Side-chain replacements in a nanobody against a Microbacteriaceae NIPSNAP protein

The nanobody covers a surface of the NIPSNAP protein where a β-strand lies beside helices, presenting a mix of hydrophobic and charged side chains. All structures and effects on binding described here are inferred by computation, and none has been observed experimentally.

Target sequence: MTERTFQLRHYTTVPEHFDGFVAWWARTLPPLRARHGFAVESAYGIRDRHQFIWVVSHPGDRAAFEAAERRYADAADRAAAFAGIPNWMETMDITFVDAVTTTAQEIDRQEPGEAPQ

Starting nanobody: EVQLVESGGGLVQPGGSLRLSCAASGRTEDIFYTAWFRQAPGQEREFVAGIIELYGFKLYADSVRGRFTNSRDNSKNTLYLQMNSLRAEDTAVYYCAASEDYYYTRPNRTESYDYWGQGTLVTVSS

The two are predicted to dock like this:
């Protein structure tokens, strides 16, 4: 069992940028985050509200997550991926969250499943 | 501690432009989010524009989008709000605010911000 820290991100885009943001995010963010030790747990669009909700995680406690996030923010590959992107966002809410374990459907007592997706 | 000092307010005609500055000093390395708020007489402080400092993402209230541009000069530790196409409704005291990385959750709410400047008055009138 390995401790992980989870961060919920809830964005509202400028309406005309929603589709462009989702397309860019989907092709760009998961592999970029993975190279830096993060996992993208889930991602959802609310098209009629121009909102995007996703959860990212990293091994360790909150201090470990924050240290990794600062290194990621300064990374050259991130800077390259974000170069020239539009100003997508109206709001961006970022919150650390705790995973809620659901009942595992295991025959042999596996670990609880991942958060609902 | 972080100290924030606004400047650049003044009287301007409708349709005019003005640039506000916010000089930050102290322990600024822990700042996650910075913002401009404004308050007209008898109103609550309302969000105008913000920057997620870690990423450089810029956020704007609907009422100012396309007219105002916020930015940061990291070498001078200074935040700017360029205000164009000013309207009478933009008359307010403008405040610079900052929050530490640790507790950022809602950028358009005053409760998210730990540090505030004294304010600078912008008056838009003919």
């Amino acid at each position: 069992m390995t401790e992980r820290t989870f961060q919920l991100r809830h964005y509202t885009t400028v309406p005309e940028h929603f589709d462009g943001f989702v397309a860019w995010w989907a092709r760009t963010l998961p592999p970029l985050r993975a190279r830096h030790g993060f996992a993208v747990e889930s991602a959802y669009g609310i098209r009629d509200r121009h909102q995007f909700i996703w959860v990212v995680s990293h091994p360790g406690d909150r201090a470990a997550f924050e240290a990794a996030e600062r290194r990621y923010a300064d990374a050259a590959d991130r800077a390259a991926a974000f170069a020239g992107i539009p100003n997508w966002m109206e709001t961006m809410d970022i919150t650390f969250v705790d995973a809620v374990t659901t009942t595992a459907q295991e025959i042999d007592r596996q670990e609880p499943g991942e958060a609902p997706q | 501690e972080v100290q924030l000092v606004e400047s650049g307010g003044g009287l301007v005609q409708p349709g005019g432009s003005l640039r506000l500055s916010c000089a930050a000093s102290g322990r600024t390395e822990d700042i996650f989010y910075t913002a401009w708020f404004r308050q007209a007489p008898g109103q609550e402080r309302e969000f105008v524009a913000g920057i997620i400092e870690l990423y450089g993402f810029k956020l704007y209230a609907d009422s100012v989008r396309g007219r105002f541009t916020n930015s940061r000069d990291n070498s001078k530790n200074t935040l700017y709000l360029q205000m164009n196409s000013l309207r009478a409704e933009d008359t307010a005291v403008y405040y610079c605010a900052a929050s530490e990385d640790y507790y950022y959750t809602r950028p358009n709410r005053t409760e998210s911000y730990d540090y505030w400047g004294q304010g600078t008055l912008v008056t838009v009138s003919s």

Numbering is sequential along each chain and follows no antibody scheme. Replacements are always in the binder, and each candidate is made from, and compared with, the best design so far.

Candidate 1. Y33F in CDR1 accompanies Y104S and T105V in CDR3. Y33 has no steady contact, while Y104 and T105 only graze the target strand around I94. The candidate scores above the starting design and is carried forward. S104 hydrogen-bonds to the backbone of target I94 and rests on F96, and V105 packs against I94 and pairs with its backbone. A smaller residue at 104 and a strand-favoring valine may let CDR3 lie closer along the strand.

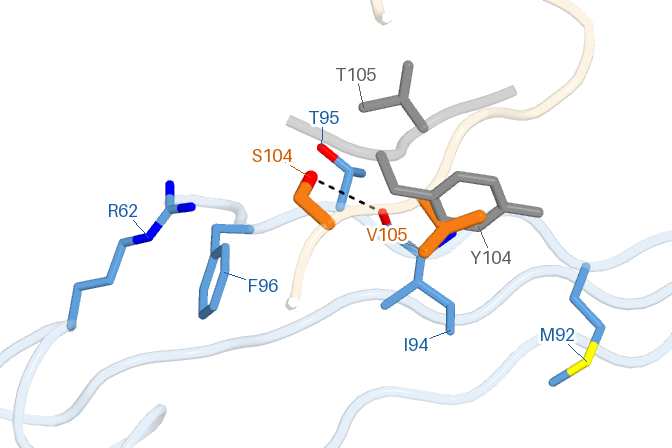
Y104S and T105V near target I94, T95 and F96, with old side chains gray, new ones orange and target residues blue. In every panel, a dashed line is a polar contact in that particular model; the text counts only contacts that most of the models share.

Candidate 2. K58P in CDR2 joins D101N, Y102S and P107S in CDR3. K58 has no steady partner, D101 forms a salt bridge with target R62, Y102 lies against target R70, and P107 skims target T91 to D93. The set is predicted to be helpful and is kept. Positions 101 and 102 lose their contacts, but S107 hydrogen-bonds to target M92 and D93, and binder R65 gains a salt bridge with target E16. Serine has the backbone NH that proline lacks, which plausibly extends the strand pairing, although its share is not isolated.

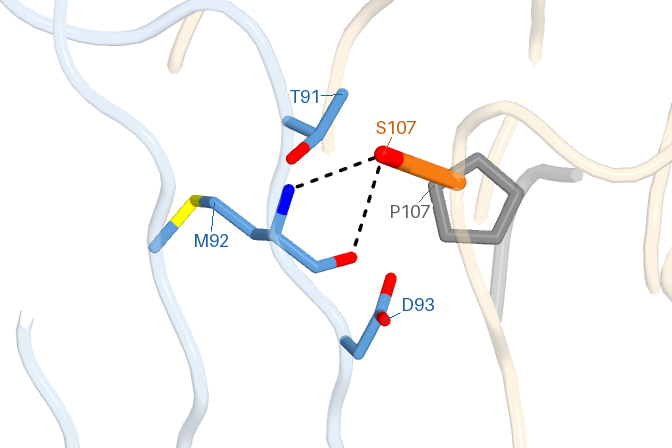
P107S beside target T91, M92 and D93.

Candidate 3. The replacements are F33Y, Y103S and S107G. F33 brushes target M92, Y103 rests on target R62 and bonds through its backbone to T95 and F96, and S107 bonds to target M92 and D93. By the model, this candidate is far less likely to bind. S103 and G107 make only glancing contact, and the salt bridge to target E16 disappears. Loosening both ends of the paired CDR3 segment may explain the drop.

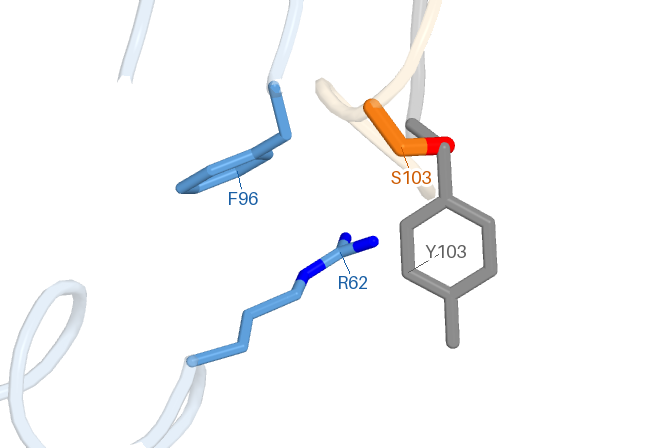
Y103S with target R62 and F96.

Candidate 4. L54I alters a CDR2 leucine that lies against the target's helical residues R70 and A73. It scores above the best design so far and is retained. I54 keeps only the A73 contact, while binder Y103 shifts from target R62 toward Q7 and E69. The gain belongs to this one replacement, but the contacts do not clearly explain it.

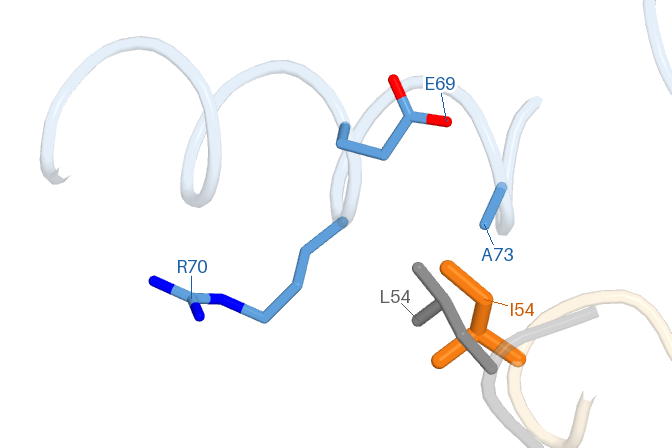
L54I beside target E69, R70 and A73.

Candidate 5. T34S changes a CDR1 residue without steady contact, and I52L a CDR2 residue resting on target M92. The model finds the result more likely to bind, and both are carried forward. L52 now meets target I94, binder I54 adds target E69 and R70, and binder Y55 reaches target Y72 while losing its bond to R9. CDR2 may sit better against the helix, through either replacement.

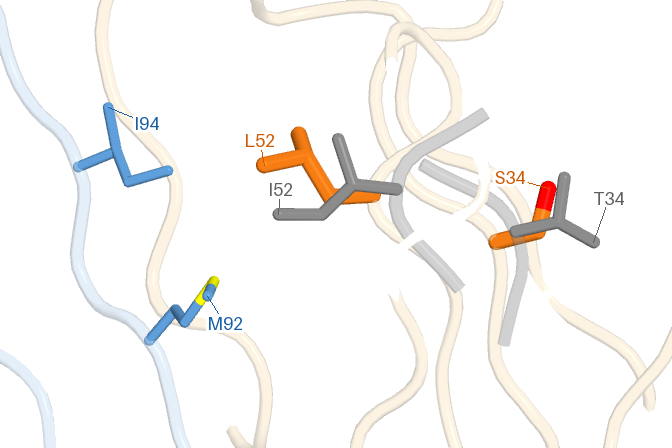
I52L and T34S with target M92 and I94.

Candidate 6. I31R in CDR1 and T110P in CDR3 replace residues with no steady hold on the target. The pair is predicted to be harmful. R31 forms a salt bridge with target D74 but also lies against the positively charged R70, and binder F32 and L52 both leave target I94. Charge repulsion and disturbed packing may outweigh the new ion pair.

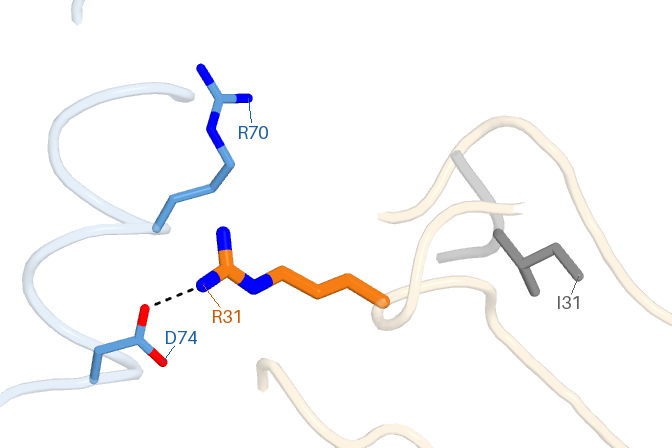
I31R near target R70 and D74, with the old binder laid onto the new pose.

Candidate 7. I54K, L59Y and S107T come together. I54 touches target E69, R70 and A73, L59 in CDR2 spans target M89 to M92, and S107 bonds to target M92 and D93. The candidate scores far below the best design so far. No reliable arrangement of the complex emerges, so repulsion between lysine and target R70, or crowding along the strand, remains conjecture.

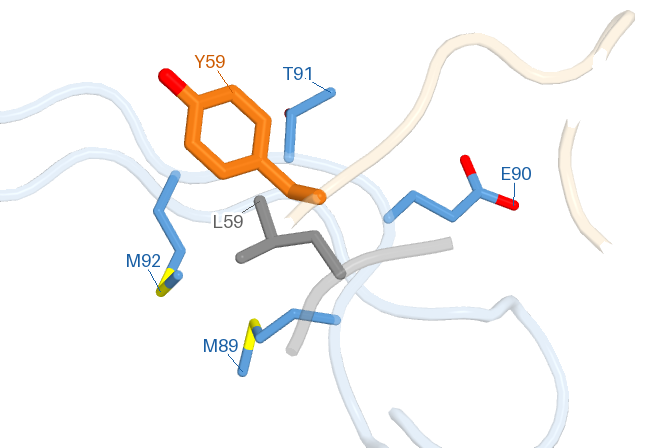
L59Y with target M89, E90, T91 and M92.

Candidate 8. This candidate combines I54Q, L59I, S104T and V105I. I54 sits on the target helix, L59 covers target M89 to M92, and S104 and V105 bond to target T95 and I94, respectively. It is much less likely to bind, by the model. T104 and I105 preserve those bonds, but Q54 hardly reaches the helix, I59 loses target E90, and binder Y60 loses its backbone bond to target M89. The contacts suggest that the CDR2 replacements carry most of the cost.

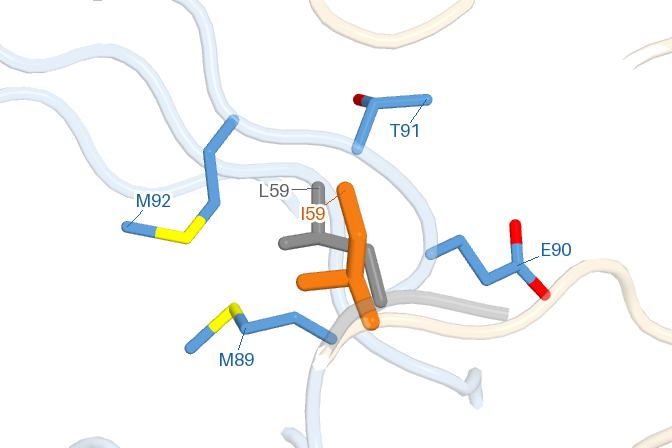
L59I against target M89 to M92.

Candidate 9. T110P is made alone, at a position with no steady contact. It is predicted to be harmless, but brings no clear gain and is not kept. P110 also has no partner, and binder F57 adds a contact with target W88. This points to I31R as the likely cause of the decline in candidate 6.

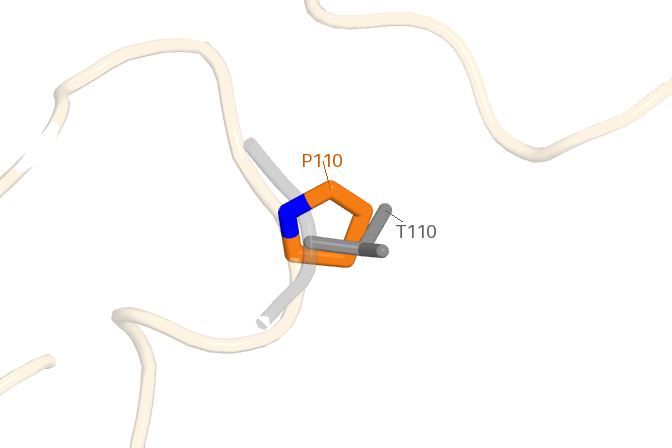
T110P, with no target residue close enough to be drawn.

Candidate 10. L59F is combined with Y103N and R106S. L59 lies along target M89 to M92, Y103 packs against target R62 and F96, and R106 forms a salt bridge with target D93. The result scores below the best design so far. F59 touches only M89 and M92, N103 retains just the backbone bond to F96, and S106 makes a hydrogen bond to D93. Both reduced packing and the lost charge pair could contribute.

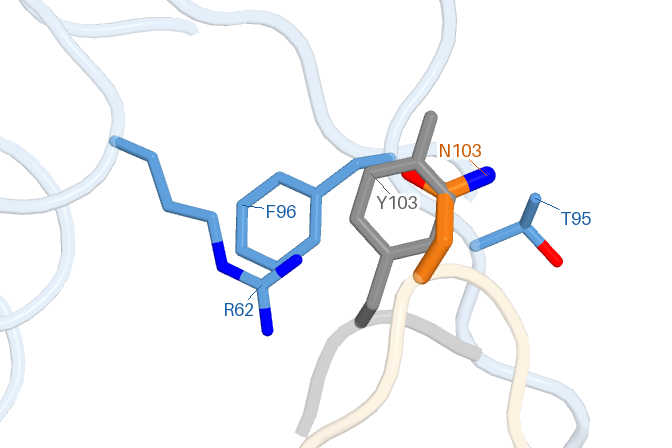
Y103N near target R62, T95 and F96.

Candidate 11. E100L, S102T and Y103D all fall in CDR3. E100 has no steady partner, S102 hydrogen-bonds to target R62 and E66, and Y103 leans on target R62 and F96. By the model, the candidate is about as likely to bind, and the best design so far stands. T102 keeps the E66 bond, while D103 forms a salt bridge with R62 and preserves backbone pairing with F96. The charge pair may compensate for the missing ring.

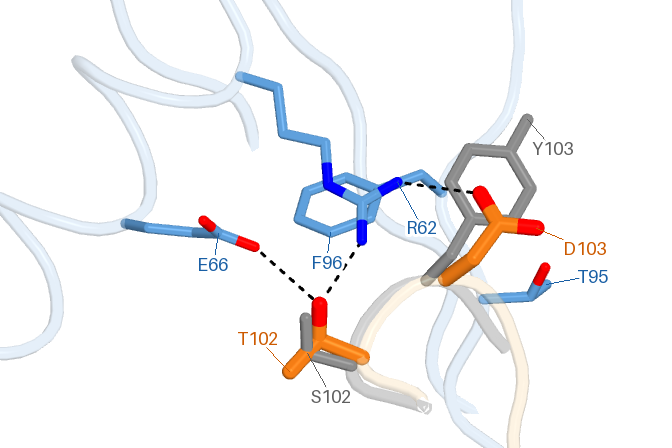
Y103D and S102T with target R62, E66, T95 and F96.

Candidate 12. F32D, Y55F, Y103L and S107G span all three CDRs. F32 rests on target I94, Y55 hydrogen-bonds to target E69 amid helix contacts, and Y103 and S107 hold the target strand at F96 and M92. The combination is predicted to be very harmful. The binder cannot be placed with confidence, so there are no contacts to explain why. S107G also appears in candidate 3, which makes it a suspect without isolating it.

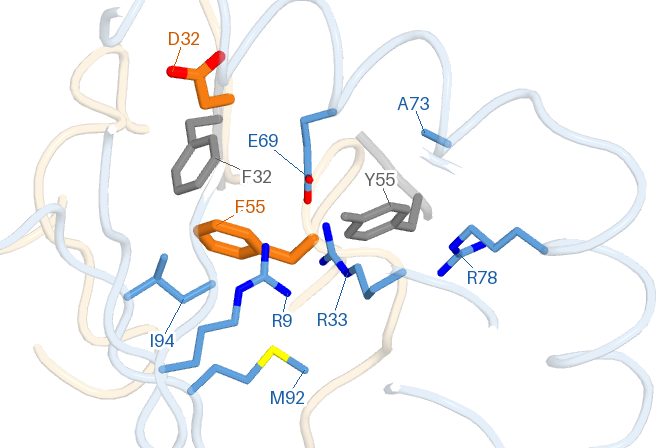
Y55F and F32D near target E69, R78 and I94, with the variant laid onto the earlier design's pose.

Candidate 13. F32Y adds a hydroxyl to the ring lying on target I94, and G56E adds a charge at a CDR2 position without steady contact. The candidate scores about level with the best design so far and is not adopted. Y32 only brushes target Q7 and I94, E56 finds no partner, and binder L52 leaves I94. New packing of binder Y55 on target E69 may offset these losses.

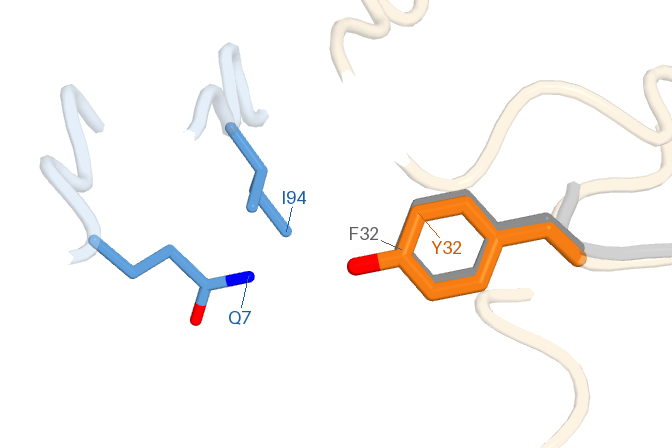
F32Y beside target Q7 and I94.

Candidate 14. The replacements are L52A, F57W, S102Y and V105H. L52 and V105 contact target I94, F57 sits among target F82, I85, M89 and M92, and S102 bonds to target R62 and E66. The model makes binding far less likely. W57 reaches target Y11, F21 and W88, Y102 moves to target R9, E69 and F96, and H105 keeps its backbone bond. However, A52 scarcely meets the target, and binder S104 loses its bond to target T95. The larger rings may gain contacts at the expense of overall fit.

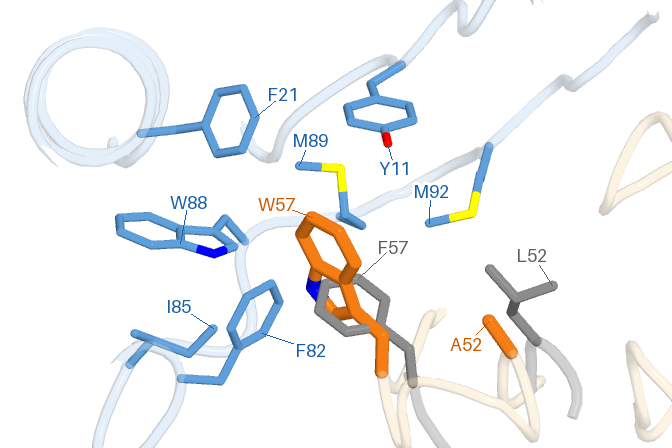
F57W and L52A among target Y11, F21, F82, W88, M89 and M92.

Candidate 15. V105F enlarges a residue whose backbone pairs with target I94. The replacement is predicted to be harmless, with no clear benefit, so valine stays. F105 makes the same bond, suggesting that this position works mainly through its backbone.

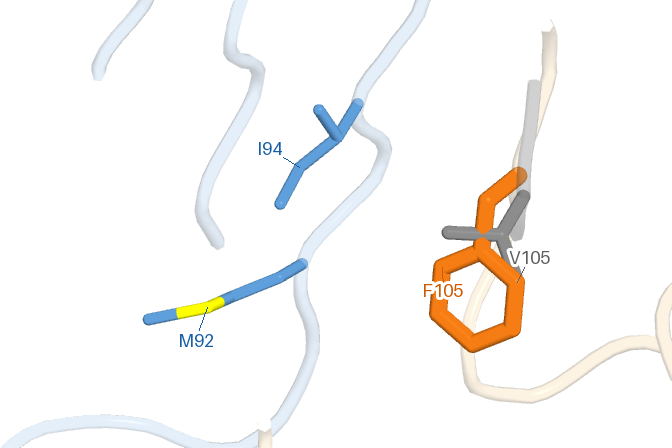
V105F near target M92 and I94.

Candidate 16. S102T and S104G replace serines that hydrogen-bond to the target, the first to R62 and E66 and the second to T95. The candidate scores below the best design so far. T102 has only a backbone bond to R62, and G104 barely reaches the strand. Because S102T is tolerated within candidate 11, the lost hydroxyl and added flexibility at 104 seem the likelier cause.

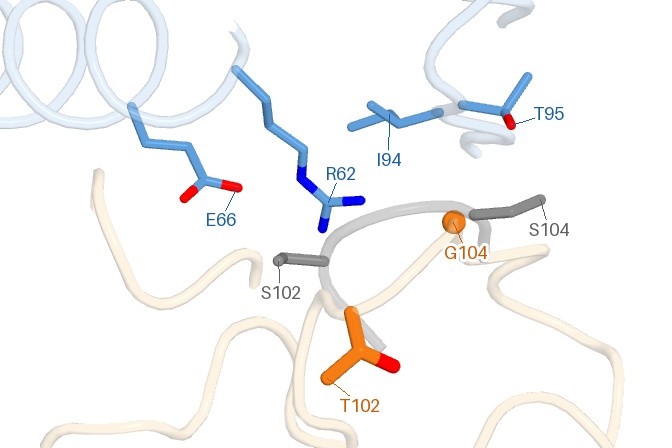
S102T and S104G with target R62, E66, I94 and T95.

Candidate 17. L59I and R106N alter the leucine spanning target M89 to M92 and the arginine paired with target D93. Together they are predicted to be strongly harmful. I59 again loses E90, and N106 hydrogen-bonds to D93 without the salt bridge. Either loss could matter, since every candidate altering 59 or 106 fares worse, but neither position is changed alone.

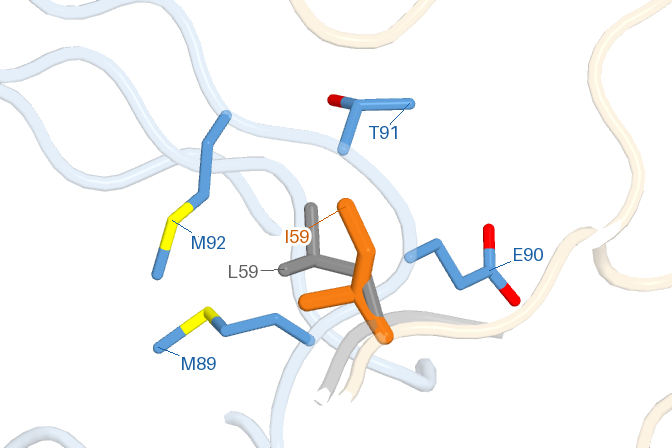
L59I alongside target M89, E90, T91 and M92.

The best design overall is candidate 5, which carries Y33F, T34S, I52L, L54I, K58P, D101N, Y102S, Y104S, T105V and P107S. It scores far above the starting design, and its interface is predicted with confidence.

Final nanobody: EVQLVESGGGLVQPGGSLRLSCAASGRTEDIFFSAWFRQAPGQEREFVAGILEIYGFPLYADSVRGRFTNSRDNSKNTLYLQMNSLRAEDTAVYYCAASENSYSVRSNRTESYDYWGQGTLVTVSS

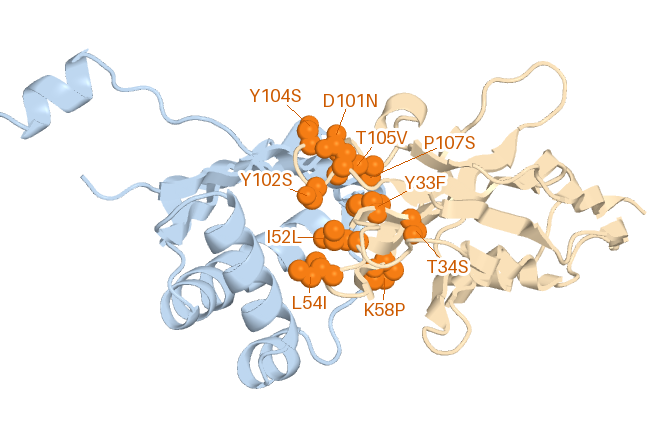
The final complex, with the target pale blue, the binder pale orange and side chains that differ from the start as orange spheres.

The predictions favor a CDR3 whose backbone at 103, 105 and 107 pairs with target F96, I94 and M92. Serines suit 104 and 107, arginine at 106 complements target D93, and a small hydroxyl-bearing residue at 102 reaches target E66. Position 105 accepts valine or phenylalanine, and 103 appears able to engage target R62 with tyrosine or aspartate.

In CDR2, the predictions favor hydrophobic side chains of particular shapes: leucine at 52 and 59 against the target strand, isoleucine at 54 and tyrosine at 55 against the helices, and phenylalanine at 57 between target F82 and M92. They disfavor positive charge near target R70, glycine at 104 or 107, polar residues at 54, and loss of binder L59 or R106, although these warnings all rest on replacements made in combination.